A nanobody against the Hpt domain-containing protein from Jannaschia

Target sequence: MIDTERIAELQAEIGAEDLSCIVSVYLEEARATLAQIAAGLTEEDHARAIHFLRSGALNIGLSGVADVAGKMTCRAASSRDDCADRFRDVLDHTMAEVTDSLA

Starting nanobody (numbered sequentially along the chain, as is the target): QVQLQESGGGLVQAGGSLRLSCAASGSISSLRIEGWYRQAPGKQRELLASIIGSRYIKYADSVKDRFTISRDNAKNTVYLQINSLKPEDTAVYYCNSVHFLSSGRRDDYWGQGTQVTVSS

Predicted complex (target, then binder):
Amino acid sequence: MIDTERIAELQAEIGAEDLSCIVSVYLEEARATLAQIAAGLTEEDHARAIHFLRSGALNIGLSGVADVAGKMTCRAASSRDDCADRFRDVLDHTMAEVTDSLA
Amino acid sequence: QVQLQESGGGLVQAGGSLRLSCAASGSISSLRIEGWYRQAPGKQRELLASIIGSRYIKYADSVKDRFTISRDNAKNTVYLQINSLKPEDTAVYYCNSVHFLSSGRRDDYWGQGTQVTVSS
Repeated sequence: MIDTERIAELQAEIGAEDLSCIVSVYLEEARATLAQIAAGLTEEDHARAIHFLRSGALNIGLSGVADVAGKMTCRAASSRDDCADRFRDVLDHTMAEVTDSLA
Repeated sequence: QVQLQESGGGLVQAGGSLRLSCAASGSISSLRIEGWYRQAPGKQRELLASIIGSRYIKYADSVKDRFTISRDNAKNTVYLQINSLKPEDTAVYYCNSVHFLSSGRRDDYWGQGTQVTVSS
């Protein structure tokens, strides 16, 4: 779920504590964005939300999150709650993996 | 692609206060570390305070009781309130923003600095 080389690089540059804070900020913003997706977005706003999720994840080495965001196409009312739930599961697993990597 | 502009410096008597501002413009990332530094003549640049997001704040021990960092996201501006100023606080004060890029590179952005001079 994570790019261990990128995480190690960031940890060496800014320290584990600051890296953990940045990851926490991203996950808070990602969960808020997923709530918007679940409530329903226009095609344009949905594409922007996906781009935000993927770009932020890549920048801080959350490769599993970035991959799921890049494959997320569920906009329809009948499926978007399920897509958001699957994405939240990826976010939860990723946080656990980052925490273990920094231990 | 990020420009930082400090303001609020000046000459102040010992015991006084100033509020420094750092306005950011350009391509501002939500994932960033913002901080304030100072550099006195003949000394190395010193980190004073940093902020991540809205609530992860750190201070140098030398200033933790006198300085306060805060952020106004609507104005893309970071503040440093500097109280109970002493002549040894005389320095050029710089703001800094560190943005992270997926290429494994980070971008450090610095302002030009604002002079704070504390007279006894």

All structures and binding effects described here were predicted from computer models, not measured.

Step 1. Ser30His, Leu31Phe, Ser102Arg and Gly104Arg together were expected to leave binding about unchanged. In CDR1, His30 kept the serine's hydrogen bond to target Glu29, while Phe31 gained target Ile22 and Phe52 but lost Ile60. In CDR3, Arg102 sat near the like-charged target Arg54, and position 104 lost its backbone hydrogen bond to target Arg6. Gains and losses may have cancelled, and the starting design remained the baseline.

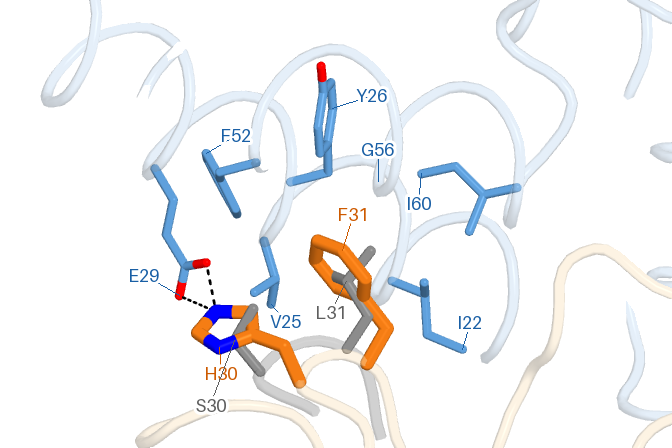
Leu31Phe and Ser30His near target Tyr26, Glu29 and Phe52, with old side chains gray, new ones orange and target residues blue. These views use one predicted model apiece and draw its polar contacts as dashes; the discussion ignores those that don't recur across predictions.

Step 2. For Tyr56Met with Ser102Ala, the prediction was weaker binding. Tyr56 in CDR2 had lain against target Cys21 and Val25, and Ser102 against target Leu58 and Asn59. The variant could not be placed reliably, leaving no new contacts to explain the loss. Neither substitution was kept.

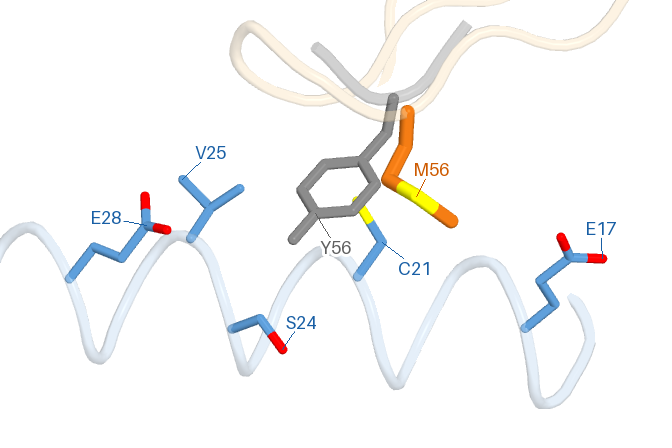
Tyr56Met beside target Cys21, Ser24 and Val25.

Step 3. Relative to the baseline, Tyr56Gly with Arg106Asp was predicted to bind about equally well. Glycine gave up the ring's packing and only grazed target Cys21. In CDR3, Asp106 formed a salt bridge with target Arg6, though it also lay near the negative target Glu13. The new charge pair may have offset the lost packing, and the baseline stood.

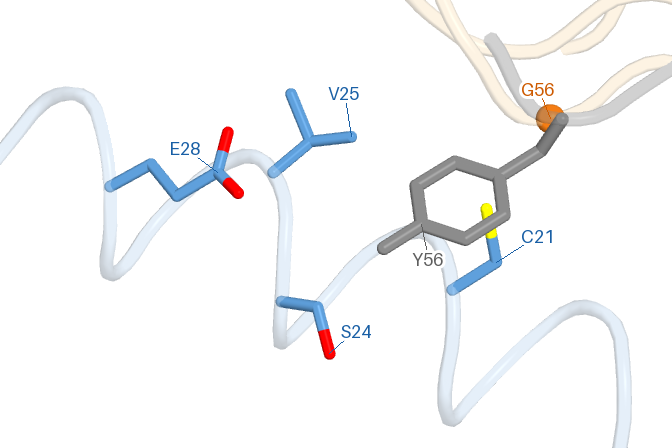
Tyr56Gly with target Cys21, Ser24, Val25 and Glu28.

Step 4. Arg106Asp alone was expected to strengthen the complex, and it entered the baseline. The arginine had only brushed target Glu13 and Ile14, and here the aspartate made no lasting contact, so the contacts did not explain the gain. The comparison with step 3 suggested that stripping away the Tyr56 side chain had carried a cost.

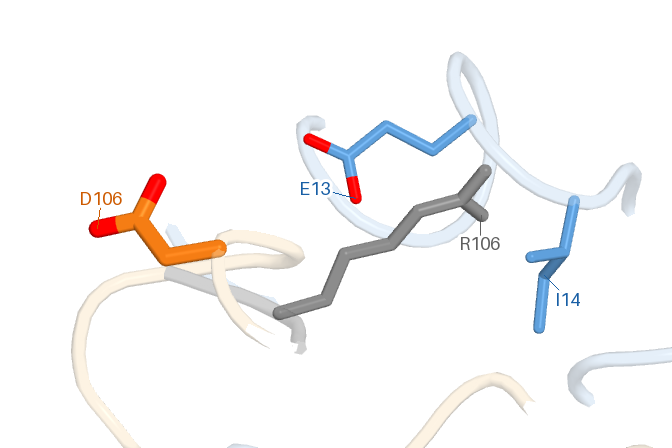
Arg106Asp near target Glu13 and Ile14.

Step 5. With Ser30Ile and Ile52Pro, modelled binding fell sharply, and both were discarded. Ser30 had been only lightly in touch with the target in this baseline, whereas Ile52 in CDR2 had packed against target Asp18, Cys21 and Ile22. No dependable pose emerged. Proline may have distorted the backbone at a central contact, but its effect was not tested separately.

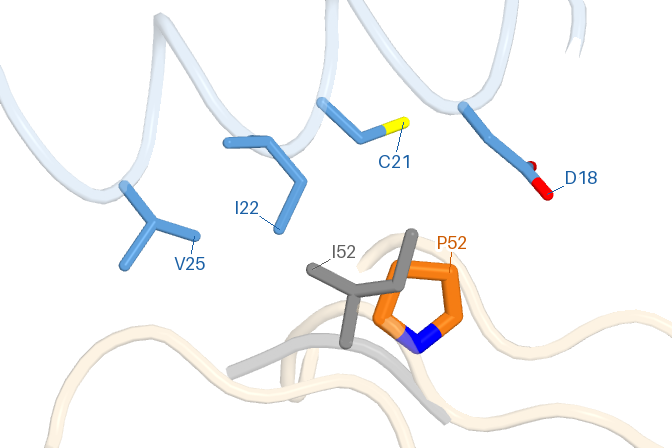
Ile52Pro, overlaid on the earlier design's pose, with target Asp18, Cys21, Ile22 and Val25.

Step 6. Compared with the baseline, Ser103Pro was predicted to bind much the same, and it was not retained. The CDR3 serine had made no consistent contact. Proline just reached target Arg6, while binder Leu101 lost its backbone hydrogen bond to that residue, apparently an even exchange.

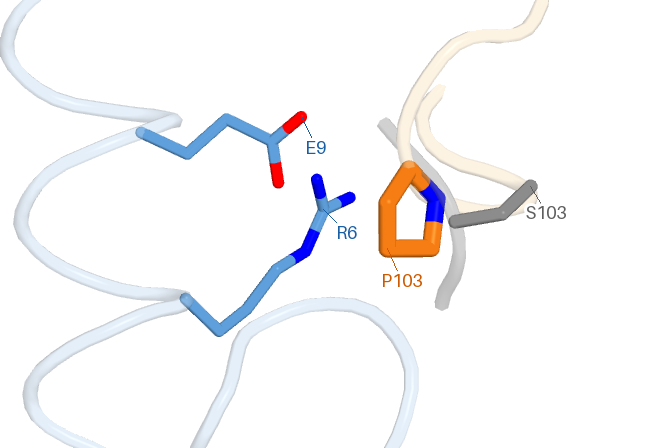
Ser103Pro near target Arg6 and Glu9.

Step 7. Ser103Asn was expected to leave the complex essentially unchanged. Neither serine nor asparagine engaged the target steadily, so the swap of small polar side chains presumably had little to act on. Ser103 stayed.

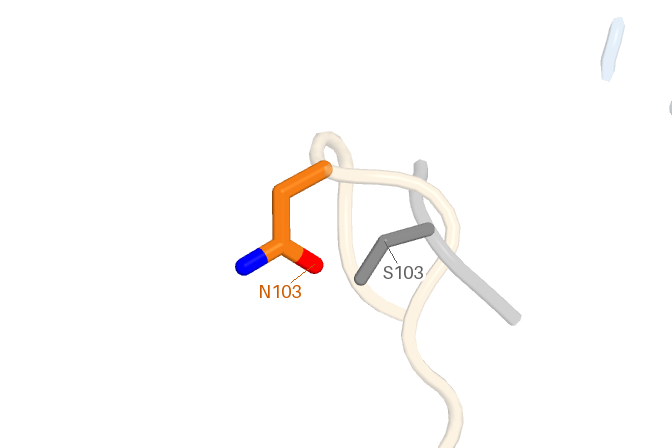
Ser103Asn, with no target residue close enough to be drawn.

Step 8. For Ser102Gly with Ser103Pro, predicted binding improved greatly, and the pair joined the baseline. Ser102 had packed against target Leu58 and Asn59, with a backbone hydrogen bond to the latter. Gly102 gave up that packing but bonded through its backbone to both target Arg6 and Asn59. Pro103 now rested on target Arg6, and the backbone of binder Gly104 bonded to target Glu9, although binder Leu101 again lost its bond to Arg6. Since proline alone had been neutral, the gain needed the glycine, either by itself or in partnership. Its backbone freedom may have allowed a closer-fitting turn.

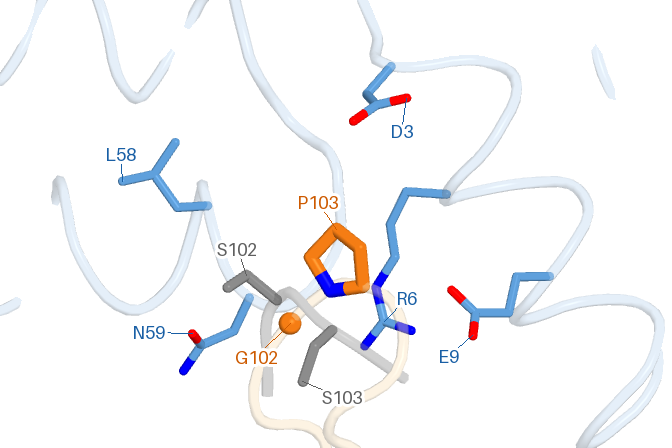
Ser102Gly and Ser103Pro with target Arg6, Glu9, Leu58 and Asn59.

Step 9. Against the new baseline, Ile52Tyr, Phe100Val, Leu101Gln and Gly104Met were predicted to bind far worse, and none was kept. Phe100 in CDR3 had covered target Leu10, Ile14 and Ile22, Gly104 had bonded to target Glu9, and Leu101 had been peripheral. The variant had no trustworthy pose. Shrinking the ring at 100 while enlarging the side chain at 52 plausibly spoiled the fit around target Ile22, which both had touched.

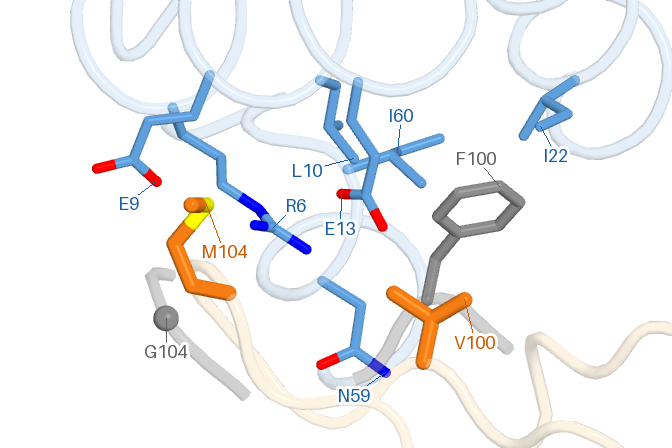
Phe100Val and Gly104Met with target Arg6, Glu9, Leu10 and Ile22.

Step 10. Gly53Ala with Tyr56Leu was expected to weaken the complex severely, and the baseline held. In CDR2, alanine added packing against target Val25, as did binder Arg55. However, Tyr56 had by now spanned target Cys21, Ser24 and Val25 and hydrogen-bonded to Glu28, whereas leucine reached only Glu17 and Cys21. Binder Ile33 also lost touch with target Asp18. In this setting, the added packing apparently could not replace what was lost.

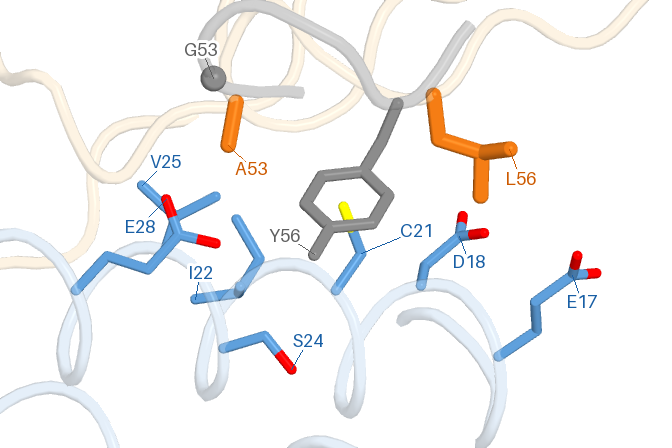
Tyr56Leu and Gly53Ala with target Glu17, Cys21, Val25 and Glu28.

Step 11. With Leu31Phe and Arg32Leu, computed binding dropped steeply, and the pair was rejected. Leu31 had fitted against target Tyr26, Gly56 and Ile60. Phenylalanine kept Tyr26 and reached target Phe52 but lost the other two. Position 32 only skimmed target Ile22 with either side chain. Because Phe31 had been tolerated in step 1, the ring alone could not be blamed, and its surroundings or the loss of Arg32 may have mattered.

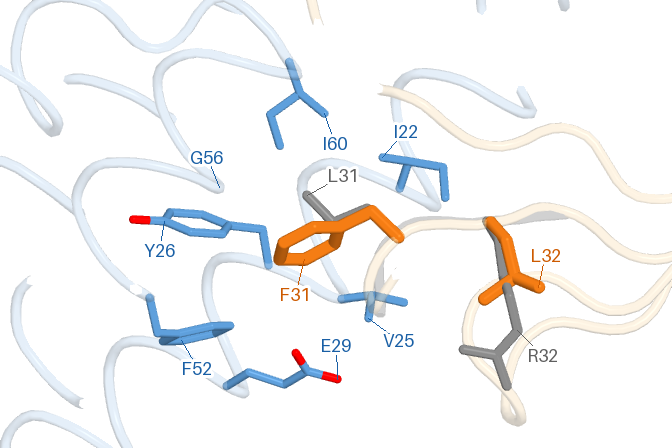
Leu31Phe and Arg32Leu with target Ile22, Tyr26, Phe52, Gly56 and Ile60.

Step 12. Relative to the baseline, Gly53Ala with Val98Arg was predicted to bind about the same, and neither was adopted. Ala53 and binder Arg55 again met target Val25. In CDR3, Val98 had made no steady contact, and arginine only approached target Glu13 and Ile14. Packing against target Tyr26, Asp18 and Ser24 was lost elsewhere, perhaps balancing the gains.

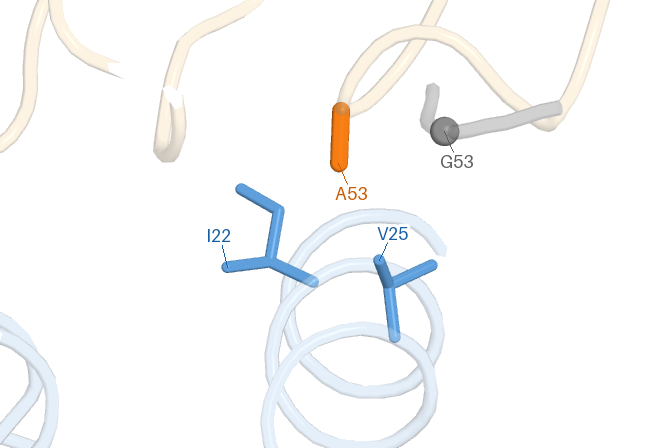
Gly53Ala beside target Ile22 and Val25.

Step 13. Ile52Val, Gly53Ala, Tyr56Leu and Val98Arg together were expected to strengthen the complex, and all four entered the baseline. Val52 kept the isoleucine's contacts with target Asp18, Cys21 and Ile22, Ala53 packed against target Val25, and Leu56 traded the tyrosine's wider reach for target Glu17 and Cys21. Arg98 now formed a salt bridge with target Glu13. Binder Ser30 bonded to target Glu29 and binder Leu31 gained target Ile22, although binder Gly102 and Gly104 lost their bonds to target Arg6 and Glu9. Three of these substitutions had brought no benefit in steps 10 and 12. The smaller valine may have let them settle differently, but it was never tested alone.

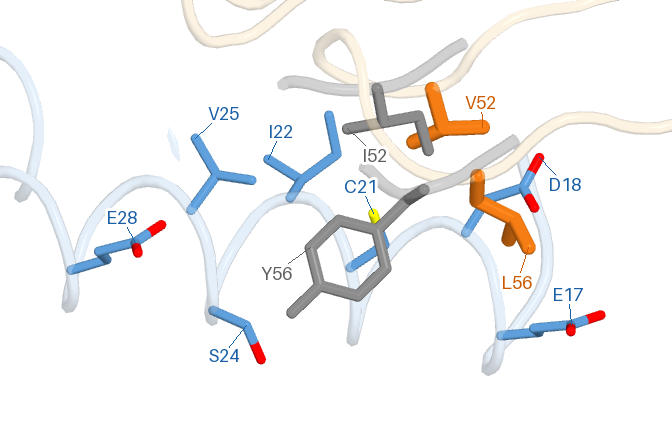
Ile52Val and Tyr56Leu with target Glu17, Asp18, Cys21 and Ile22.

Step 14. For Ser30Ala, Arg98His, Pro103Ser and Asp106Asn, the prediction was much weaker binding, and the set was dropped. The old residues had supplied, respectively, a hydrogen bond to target Glu29, a salt bridge to target Glu13, packing on target Arg6 and, in this baseline, a salt bridge to Arg6. The variant's position was uncertain, but removing a hydroxyl and two charges at once probably cost too much polar pairing.

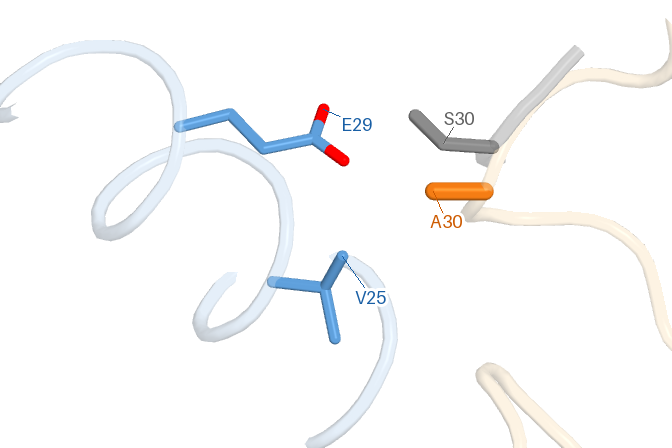
Ser30Ala, overlaid on the earlier design's pose, with target Val25 and Glu29.

Step 15. Compared with the baseline, Val52Ile, Leu56Ile, His99Asp and Leu101Gly were predicted to bind far worse, and none was carried forward. Ile52 touched the same residues as valine, Ile56 kept target Cys21 but lost Glu17, and positions 99 and 101 had little or no contact before or after. The larger changes lay elsewhere. Binder Leu31 shifted from target Ile22, Gly56 and Ile60 toward Val25, and binder Arg98 came near the positive target Arg6. These shifts suggested a poorer overall fit, with no single cause identifiable.

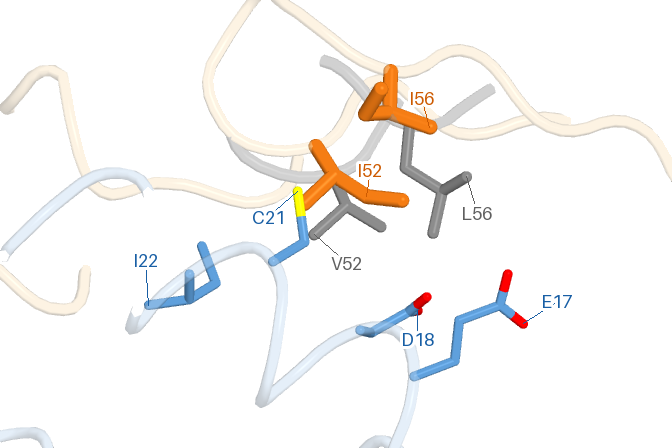
Val52Ile and Leu56Ile with target Glu17, Asp18, Cys21 and Ile22.

Step 16. Arg32Gly, Phe100Pro, Gly102Lys and Pro103Leu were expected to weaken the complex greatly, leaving the baseline in place. Pro100 made only glancing contacts where phenylalanine had covered target Leu10, Ile14 and Ile22, and Leu103 did not keep proline's packing on target Arg6. Positions 32 and 102 remained marginal. Binder Asp106 lost its salt bridge, and binder Leu31 again left target Gly56 and Ile60. Uncovering the hydrophobic patch was a likely contributor.

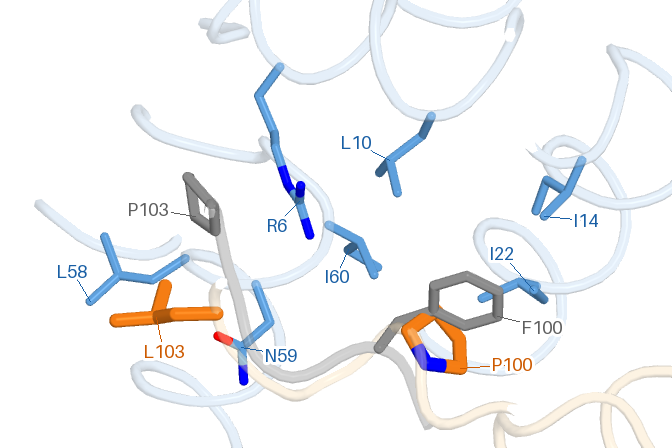
Phe100Pro and Pro103Leu with target Arg6, Leu10, Ile14, Ile22 and Asn59.

Step 17. With Arg32His, Val52Asp, Phe100Tyr and Gly102Pro, modelled binding worsened markedly, and all were set aside. No reliable pose was found. Arg32 and Gly102 had made little contact, though proline would restrict the glycine's backbone. Aspartate at the site of Val52 would face the negative target Asp18 and nonpolar Ile22, and tyrosine would bring a hydroxyl to the hydrophobic patch under Phe100. Any of these might have contributed.

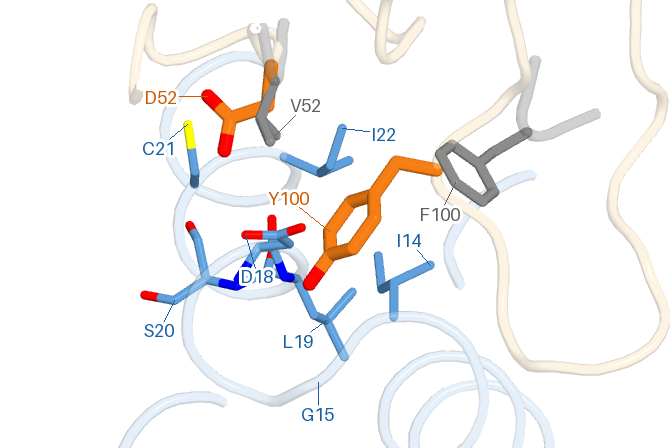
Phe100Tyr and Val52Asp, overlaid on the earlier design's pose, with target Ile14, Asp18, Cys21 and Ile22.

The best design came from step 13 and carried Ile52Val, Gly53Ala, Tyr56Leu, Val98Arg, Ser102Gly, Ser103Pro and Arg106Asp. Its interface was modelled with confidence, and it was predicted to bind far better than the starting nanobody.

Final sequence: QVQLQESGGGLVQAGGSLRLSCAASGSISSLRIEGWYRQAPGKQRELLASIVASRLIKYADSVKDRFTISRDNAKNTVYLQINSLKPEDTAVYYCNSRHFLGPGRDDDYWGQGTQVTVSS

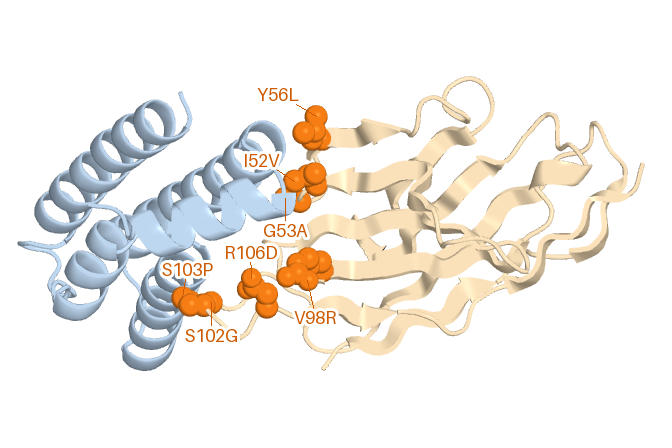
The whole final complex, with the target pale blue, the binder pale orange and side chains that differ from the start as orange spheres.

The predictions favored a hydrophobic core on the target's helices, centered on its Ile22. Binder Phe100 covered target Leu10, Ile14 and Ile22, with binder Ile33 alongside, while binder Leu31 reached target Tyr26, Gly56 and Ile60. A branched aliphatic residue at binder position 52 suited target Cys21 and Ile22. Ala53 and Leu56 extended this packing, but were favored only in combination with Val52 and Arg98.

Around that core, the models favored complementary polar groups: binder Arg55 for target Glu28, Lys58 for Glu17 and Asp18, Arg98 for Glu13, Asp106 for Arg6, and Ser30 for Glu29. In CDR3 they preferred glycine at 102, followed by a proline resting on target Arg6.

The predictions argued against replacing Phe100, putting proline, tyrosine or aspartate at 52, displacing Leu31, or removing several polar partners at once, although each of these warnings came from combined substitutions. They also favored judging neighboring changes together, since substitutions that were neutral or unfavorable in one setting became part of the best design in another.